Designing a nanobody against a protein tyrosine phosphatase

The target is a protein tyrosine phosphatase from the Terrabacteria group, an enzyme of the kind that removes phosphate from tyrosine.

Target sequence: MVKVLFVCLGNICRSPMAEFILKDIVKKRGLENEFIIDSAATSDYNEKFQIGIYPEAKDILKKMNVPFTDRISRHMKKEDYDQFDYILAMEEENIKNILKIIKEDPEHKVMRLLDFTESPRDIIDPWYYGNFDVTYNDIKYGCETFIEYVMEETNEKNNMDRN

Starting nanobody, numbered sequentially along the chain like the target: QVQLVESGGGLVQAGGSLRLSCAASGFTFRNPVMAWYRQAPGKEREWVAAILSIDGRPRYADSVKGRFTISRDNAKNTVYLQMNSLKPEDTAVYYCNVAEISDSYLPYEYWGQGTQVTVSA

The two are predicted to dock like this:
């Protein structure tokens, strides 16, 4: 069982997109029962007003035939650190805010999604640049690279257990 | 510069009604959250109601559900609070608030100067 938490400041655009994109990837690979996938915000503002997924984020998920369900932004808690194996930020500033919540990362769970790729970088907030296709493509690239990393690590563990 | 001008406050007997207005100008937010807060003397400011342009759905604090209705006129960039069945505990200065929702940063909140509502027994 692999437990993944995607995090951005607002949990209304980038981290929900990542949640549903990875859920779709694992389902299409027949791995749905091997993963727990969720997303959260470093701020409680959007949770307070029960704000859901940003409309343009829903539009791009629909365009790309990625299933999703309605959800409300939720604030990340310190307890999430123990509940998840990977805590994947959209951008470097998210990491700073995650560390304010959890205080320390002794198991090295916290990193950016695109840090798994050959092109480590922030995932751009499409609100300011107006390009949800670019944001979608970056998230998908990160999620596909991440799942290959996890599958390779699982194979290495299984080989060790056989011995 | 963001400006919020509240109006419609006053003195009313318990069981009565008032309609508050907040005329907003000076912002070009794509997805504003417009809200009402209130503050009674010696108490902390508390949230009352909000309406979001992103979904048009109103939200209410439990203490006002069923009695207050928030609405918005997009053409006038104005938000309203219809307050029915008023009680003495609704006595407060009522403040209009606006912020833009965000995925990337904590939104800066803008406040009006407030309008007094007094509900007599």

The target's site includes the loop from Leu9 to Arg14, a stretch from Tyr45 to Pro55, and Asp125, Trp127 and Tyr128. The nanobody's CDR3 reaches into the first of these, with CDR1, CDR2 and some framework residues alongside. All structures and effects described here come from computation, with no experiment behind them. Each candidate mutates the working design, the best nanobody so far.

1. In V33L/Y105V, the binder's Val33 (CDR1) starts against target Phe49, and its Tyr105 (CDR3) touches and hydrogen-bonds to target Tyr128. Set against the starting nanobody, the variant is predicted to bind better and becomes the working design. Leu33 reaches Tyr45 as well as Phe49, while Val105 still touches Tyr128 without the bond. Fuller cover of the aromatic pair may help, though neither mutation is tested alone.

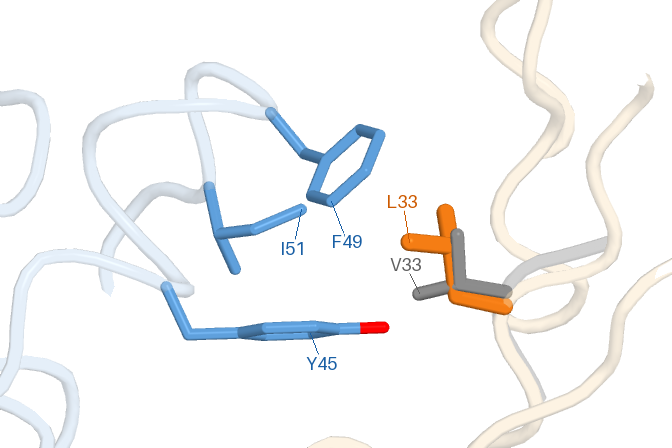
V33L beside target Tyr45, Phe49 and Ile51, with the old side chain gray, the new one orange and target residues blue. Only one of the repeated predictions is pictured each time, with dashes for its possible hydrogen bonds; some don't hold up in repeat predictions, and the text doesn't count them.

2. S104M replaces a CDR3 serine whose side chain and backbone both hydrogen-bond to target Asp125. The variant binds far worse in the model. Methionine touches target Glu91, Ile124 and Asp125 but loses both bonds. A long nonpolar chain probably suits this acidic spot poorly.

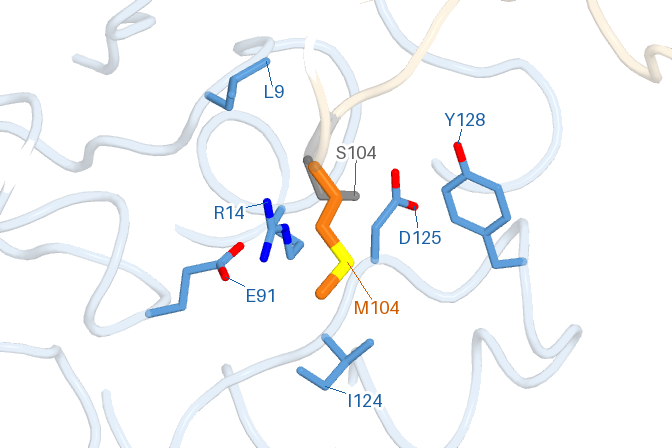
S104M with target Glu91, Ile124 and Asp125.

3. R30K/P107N changes Arg30 in CDR1, which lies against target Trp127 and bonds to its backbone, and Pro107 in CDR3, which rests on target Tyr45. The pair is expected to leave the nanobody much less able to bind. Lys30 touches Trp127 without the bond, and Asn107 has no lasting contact. Either loss could matter, as could giving up proline's rigidity.

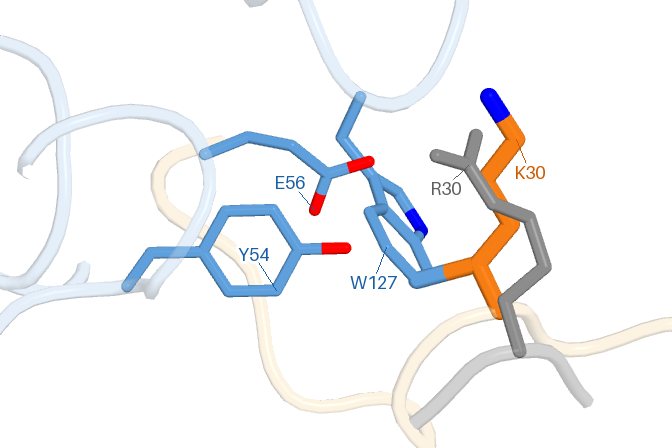
R30K with target Tyr54, Glu56 and Trp127.

4. E109D shortens a CDR3 glutamate that only grazes target Tyr45. Compared with the working design, its predicted binding is inferior. Aspartate makes no stable contact, and binder Asn31 and Ile54 stop touching target Tyr54. These small shifts do not clearly explain the result.

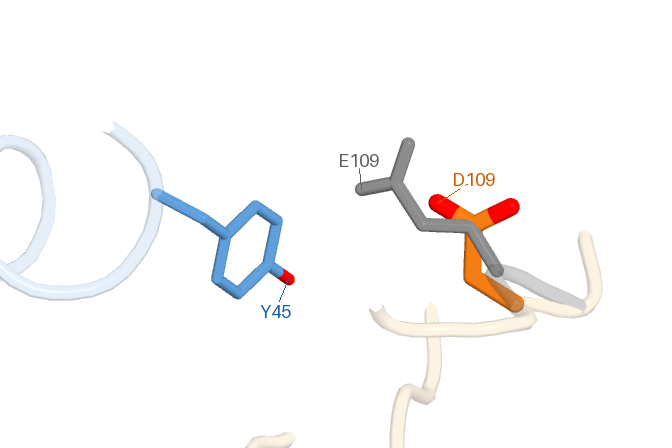
E109D near target Tyr45.

5. R59K alters a CDR2 arginine that leans on target Phe49 and hydrogen-bonds to its backbone. The variant is predicted to bind worse. Lysine touches Phe49 and Gln50 but forms no bond. Since the charge is unchanged, arginine's longer reach and broader hydrogen-bonding group are the likely advantage.

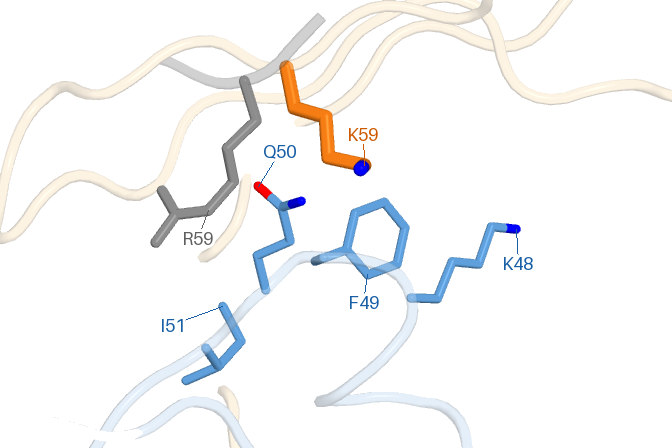
R59K with target Phe49, Gln50 and Ile51.

6. R30K/D103E changes Arg30, on target Trp127, together with Asp103 in CDR3, which bonds to the target backbone from Leu9 to Arg14 and forms a salt bridge with Arg14. The model leaves this binder less able to bind. Lys30 keeps its contacts this time. Glu103 retains the salt bridge but loses the bonds to Leu9 and Asn11. This loop, of the type that cradles phosphate, may fit the shorter acid better, although D103E is not isolated.

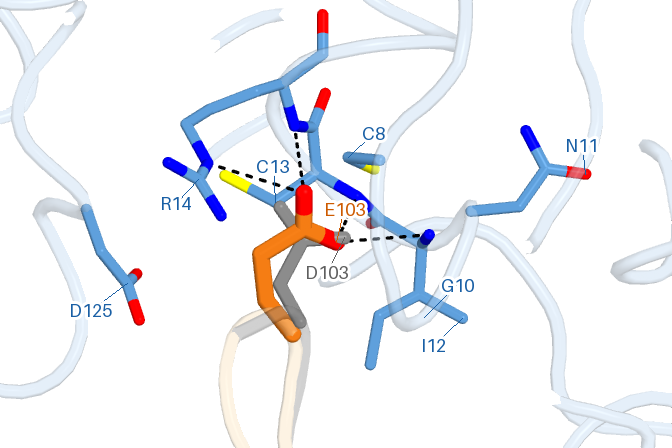
D103E with target Cys8, Gly10 through Arg14, and Asp125.

7. L52Y puts an aromatic ring in place of a CDR2 leucine that contacts target Ile51. Its computed binding is superior, and it becomes the working design. Tyr52 keeps the same partner, perhaps covering it more broadly. Elsewhere, binder Arg59 regains a bond to the Gln50 backbone and Asp103 gains one to target Tyr54, while binder Asn31 and Ile54 leave Tyr54 and Val105 leaves Tyr128. The benefit may therefore be partly indirect.

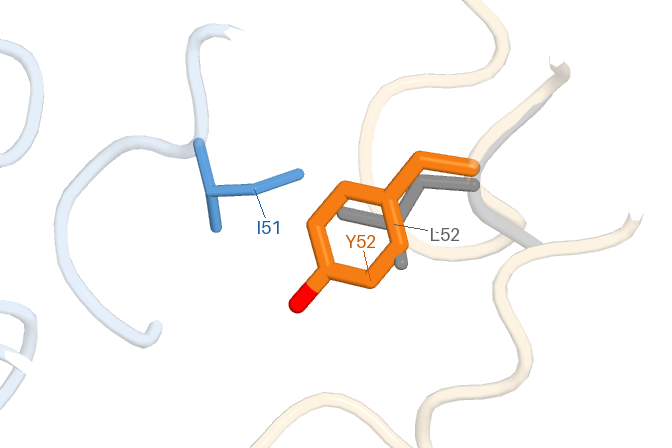
L52Y beside target Ile51.

8. L33I swaps the CDR1 leucine lying against target Tyr45 and Phe49 for its isomer. The variant is expected to bind worse. Isoleucine touches only Phe49, as valine did. Both branch close to the backbone, which suggests that leucine's more distant branch is what reaches Tyr45.

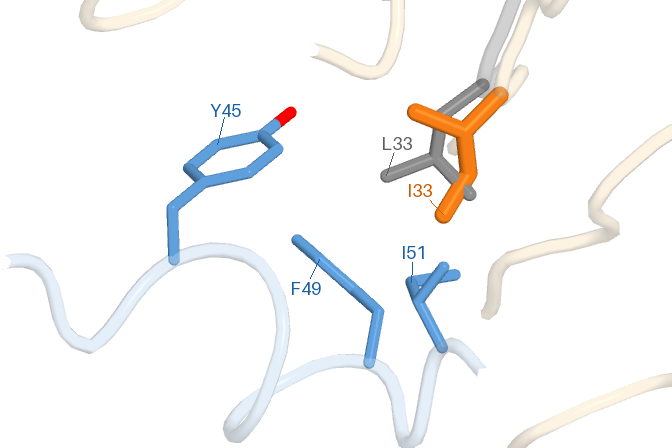
L33I with target Tyr45, Phe49 and Ile51.

9. S104N/L106F changes two CDR3 residues: Ser104, bonded to target Asp125, and Leu106, which brushes target Leu9, Ser43 and Tyr45. The nanobody is predicted to be far less able to bind. Asn104 keeps only the backbone bond, and Phe106 gains no substantial contact. Losing the serine hydroxyl is a plausible cause, but this pair alone cannot establish it.

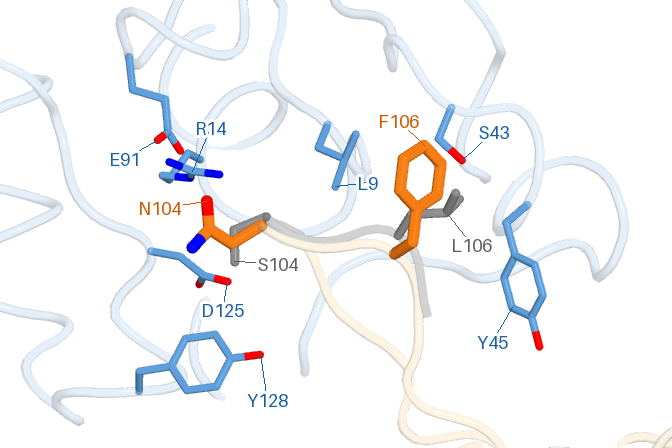
S104N/L106F with target Leu9, Ser43, Tyr45 and Asp125.

10. I101L alters a CDR3 isoleucine that sits against target Tyr45 and Ile51. Beside the working design, its modelled binding is greatly inferior. Leucine keeps both partners and gains a backbone bond to target Tyr54, while binder Asp103 loses its hold on that residue. The contacts hardly explain so large a drop; isoleucine's shape may help position the loop.

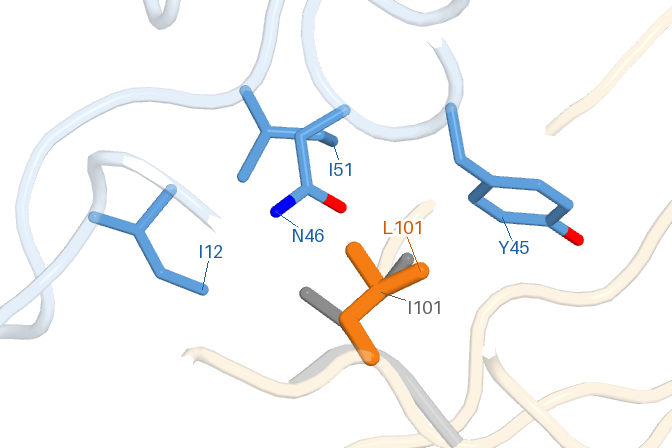
I101L with target Ile12, Tyr45, Asn46 and Ile51.

11. Y52D/R59K changes two CDR2 residues: Tyr52, on target Ile51, and Arg59, bonded to the target backbone at Phe49 and Gln50. The variant binds worse in the prediction. Asp52 still touches Ile51, but Lys59 makes neither bond. A charge beside a hydrophobic side chain seems unfavorable, yet R59K was costly alone and could account for the result.

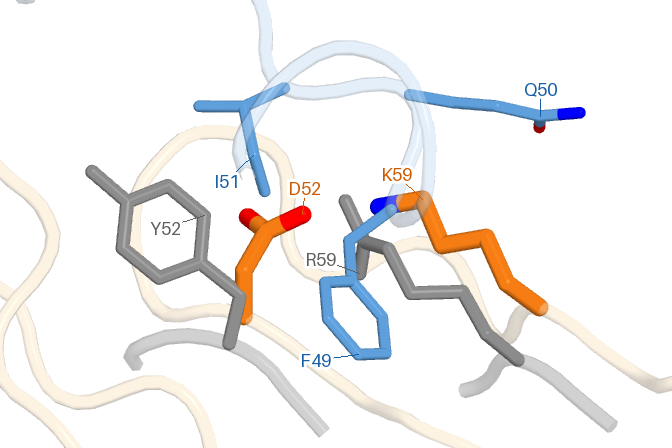
Y52D/R59K with target Phe49, Gln50 and Ile51.

12. L33F/S102M replaces Leu33, on target Tyr45 and Phe49, and Ser102 in CDR3, which bonds to target Asn46 through its backbone and to Tyr128 through its hydroxyl. The pair is expected to leave the binder much less able to bind. Phe33 trades Tyr45 for Ile51, and Met102 exchanges both bonds for contact with Trp127. The added bulk may disturb the fit at either position.

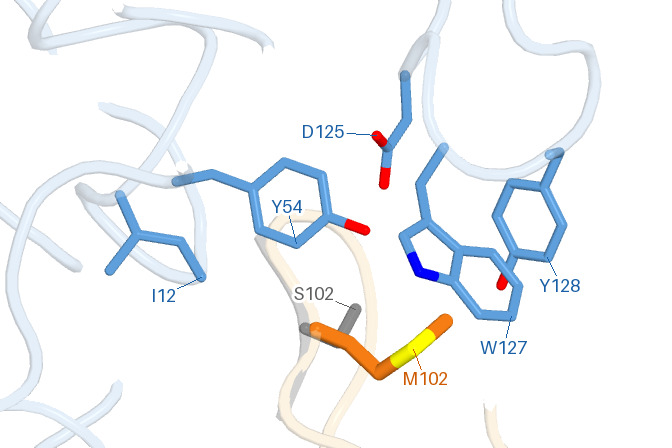
S102M with target Asp125, Trp127 and Tyr128.

13. S104N now changes only the serine bonded to target Asp125. Against the working design, its predicted binding is far inferior. Asparagine touches Asp125 but makes no hydrogen bond to it. This mutation is thus harmful without L106F, and polarity alone appears insufficient here.

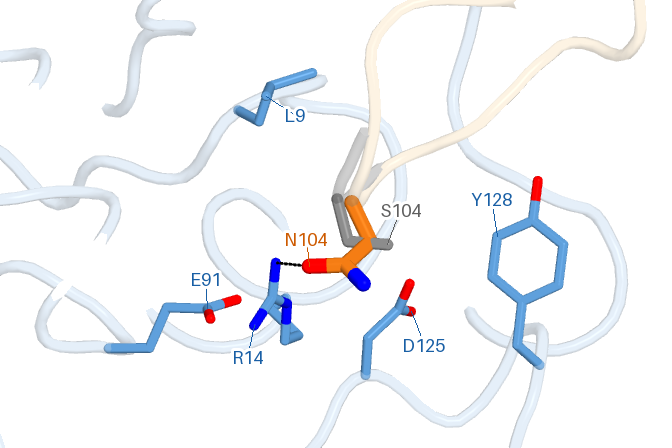
S104N with target Arg14, Glu91 and Asp125.

14. N31I replaces a CDR1 asparagine that now rests on target Trp127. The variant is computed to bind worse. Isoleucine touches both Trp127 and target Tyr54, so the contacts offer no explanation: more hydrophobic contact need not improve a design.

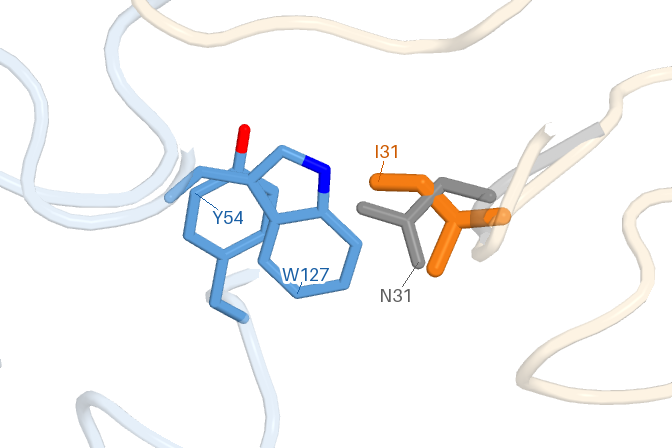
N31I with target Tyr54 and Trp127.

15. R30I/A99V changes Arg30, on target Trp127, and Ala99 in CDR3, which lightly touches target Tyr45. The model leaves the nanobody far less able to bind. Ile30 stays on Trp127 and Val99 contacts Tyr45 more firmly, but binder Asp103 loses target Tyr54 and Ser104 loses its backbone bond to Asp125. CDR3 may have shifted, though neither mutation can be singled out.

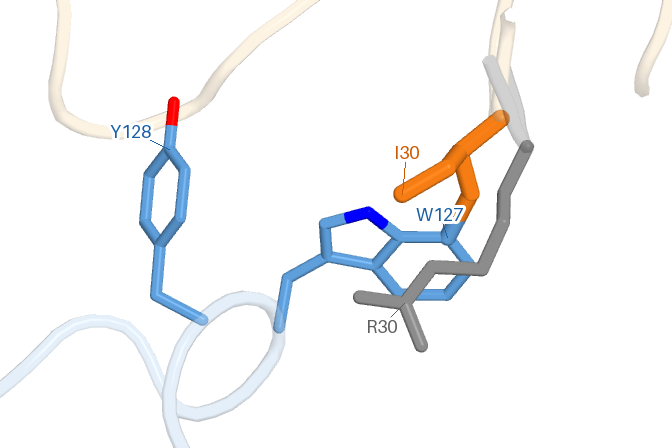
R30I with target Trp127 and Tyr128.

16. S102P replaces the CDR3 serine bonded to target Asn46 and Tyr128. Its predicted binding is inferior to the working design's. Proline lies against Trp127 and Tyr128, but has neither a hydroxyl nor a backbone NH. As with methionine, both bonds vanish, and new ones elsewhere in CDR3 apparently fail to compensate.

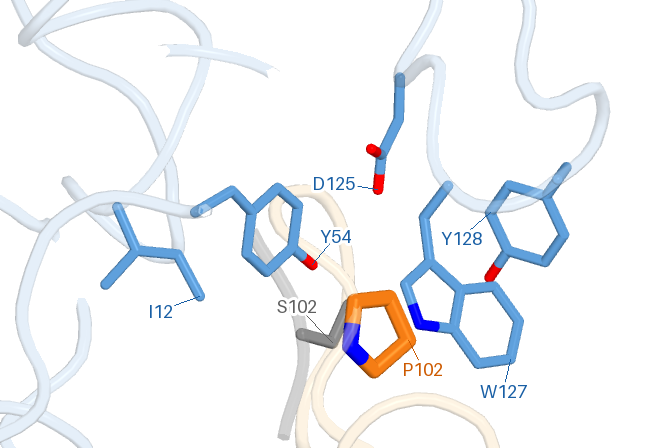
S102P with target Asp125, Trp127 and Tyr128.

17. I101L/S104T changes Ile101, against target Tyr45 and Ile51, and Ser104, bonded to target Asp125. The variant is expected to bind far worse. Leu101 keeps its partners, and Thr104 bonds to target Arg14 and Asp125 but loses the backbone bond. Binder Asp103 again leaves Tyr54. Because I101L alone was so costly, threonine's own effect remains uncertain.

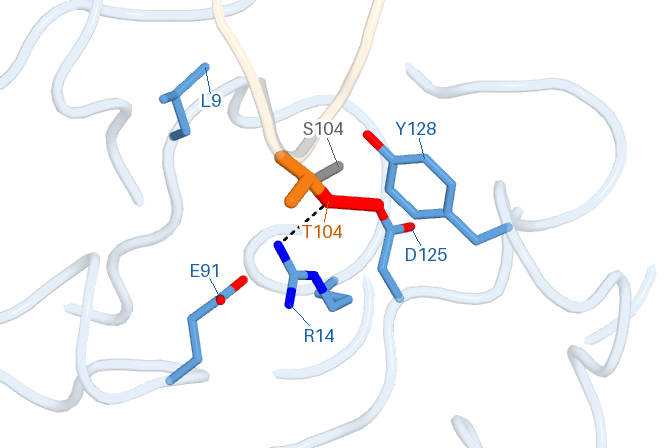
S104T with target Arg14, Asp125 and Tyr128.

18. I101T puts a smaller, polar residue in place of the isoleucine on target Tyr45 and Ile51. The nanobody is predicted to be much less able to bind. Threonine keeps Tyr45 and bonds to target Asn46 but loses Ile51, and binder Asp103 parts from Tyr54, as it did with leucine. The position seems to need both isoleucine's branching and its hydrophobic bulk.

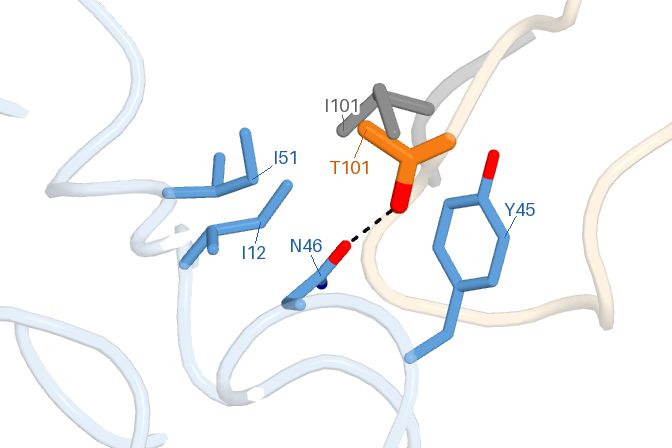
I101T with target Tyr45, Asn46 and Ile51.

The best design overall is candidate 7, carrying V33L/L52Y/Y105V. It is predicted to bind far better than the starting nanobody, and its interface is modelled with confidence.

Final sequence: QVQLVESGGGLVQAGGSLRLSCAASGFTFRNPLMAWYRQAPGKEREWVAAIYSIDGRPRYADSVKGRFTISRDNAKNTVYLQMNSLKPEDTAVYYCNVAEISDSVLPYEYWGQGTQVTVSA

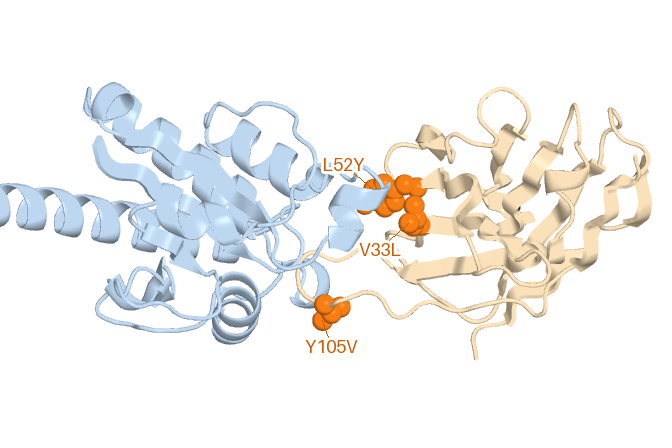
The whole final complex, with the target pale blue, the binder pale orange and side chains that differ from the start shown as orange spheres.

The predictions favor a binder with short polar side chains at the tip of CDR3. Asp103 sits in the target's Leu9 to Arg14 loop, flanked by Ser102, bonded to target Asn46 and Tyr128, and Ser104, bonded to target Asp125. On the target's hydrophobic patch of Tyr45, Phe49 and Ile51, they favor leucine at binder position 33, tyrosine at 52 and isoleucine at 101, with arginine at 59 reaching the neighboring backbone. Binder Arg30 and Asn31 cover target Trp127 and Pro107 rests on Tyr45, although positions 30 and 107 were changed only in pairs.

The predictions argue against methionine or asparagine at 104, proline at 102, isoleucine at 31, and trading backbone hydrogen bonds for extra nonpolar contact. Even conservative swaps call for care: L33I, R59K, I101L and E109D each weaken predicted binding, which suggests that exact length and shape matter as much as chemical class.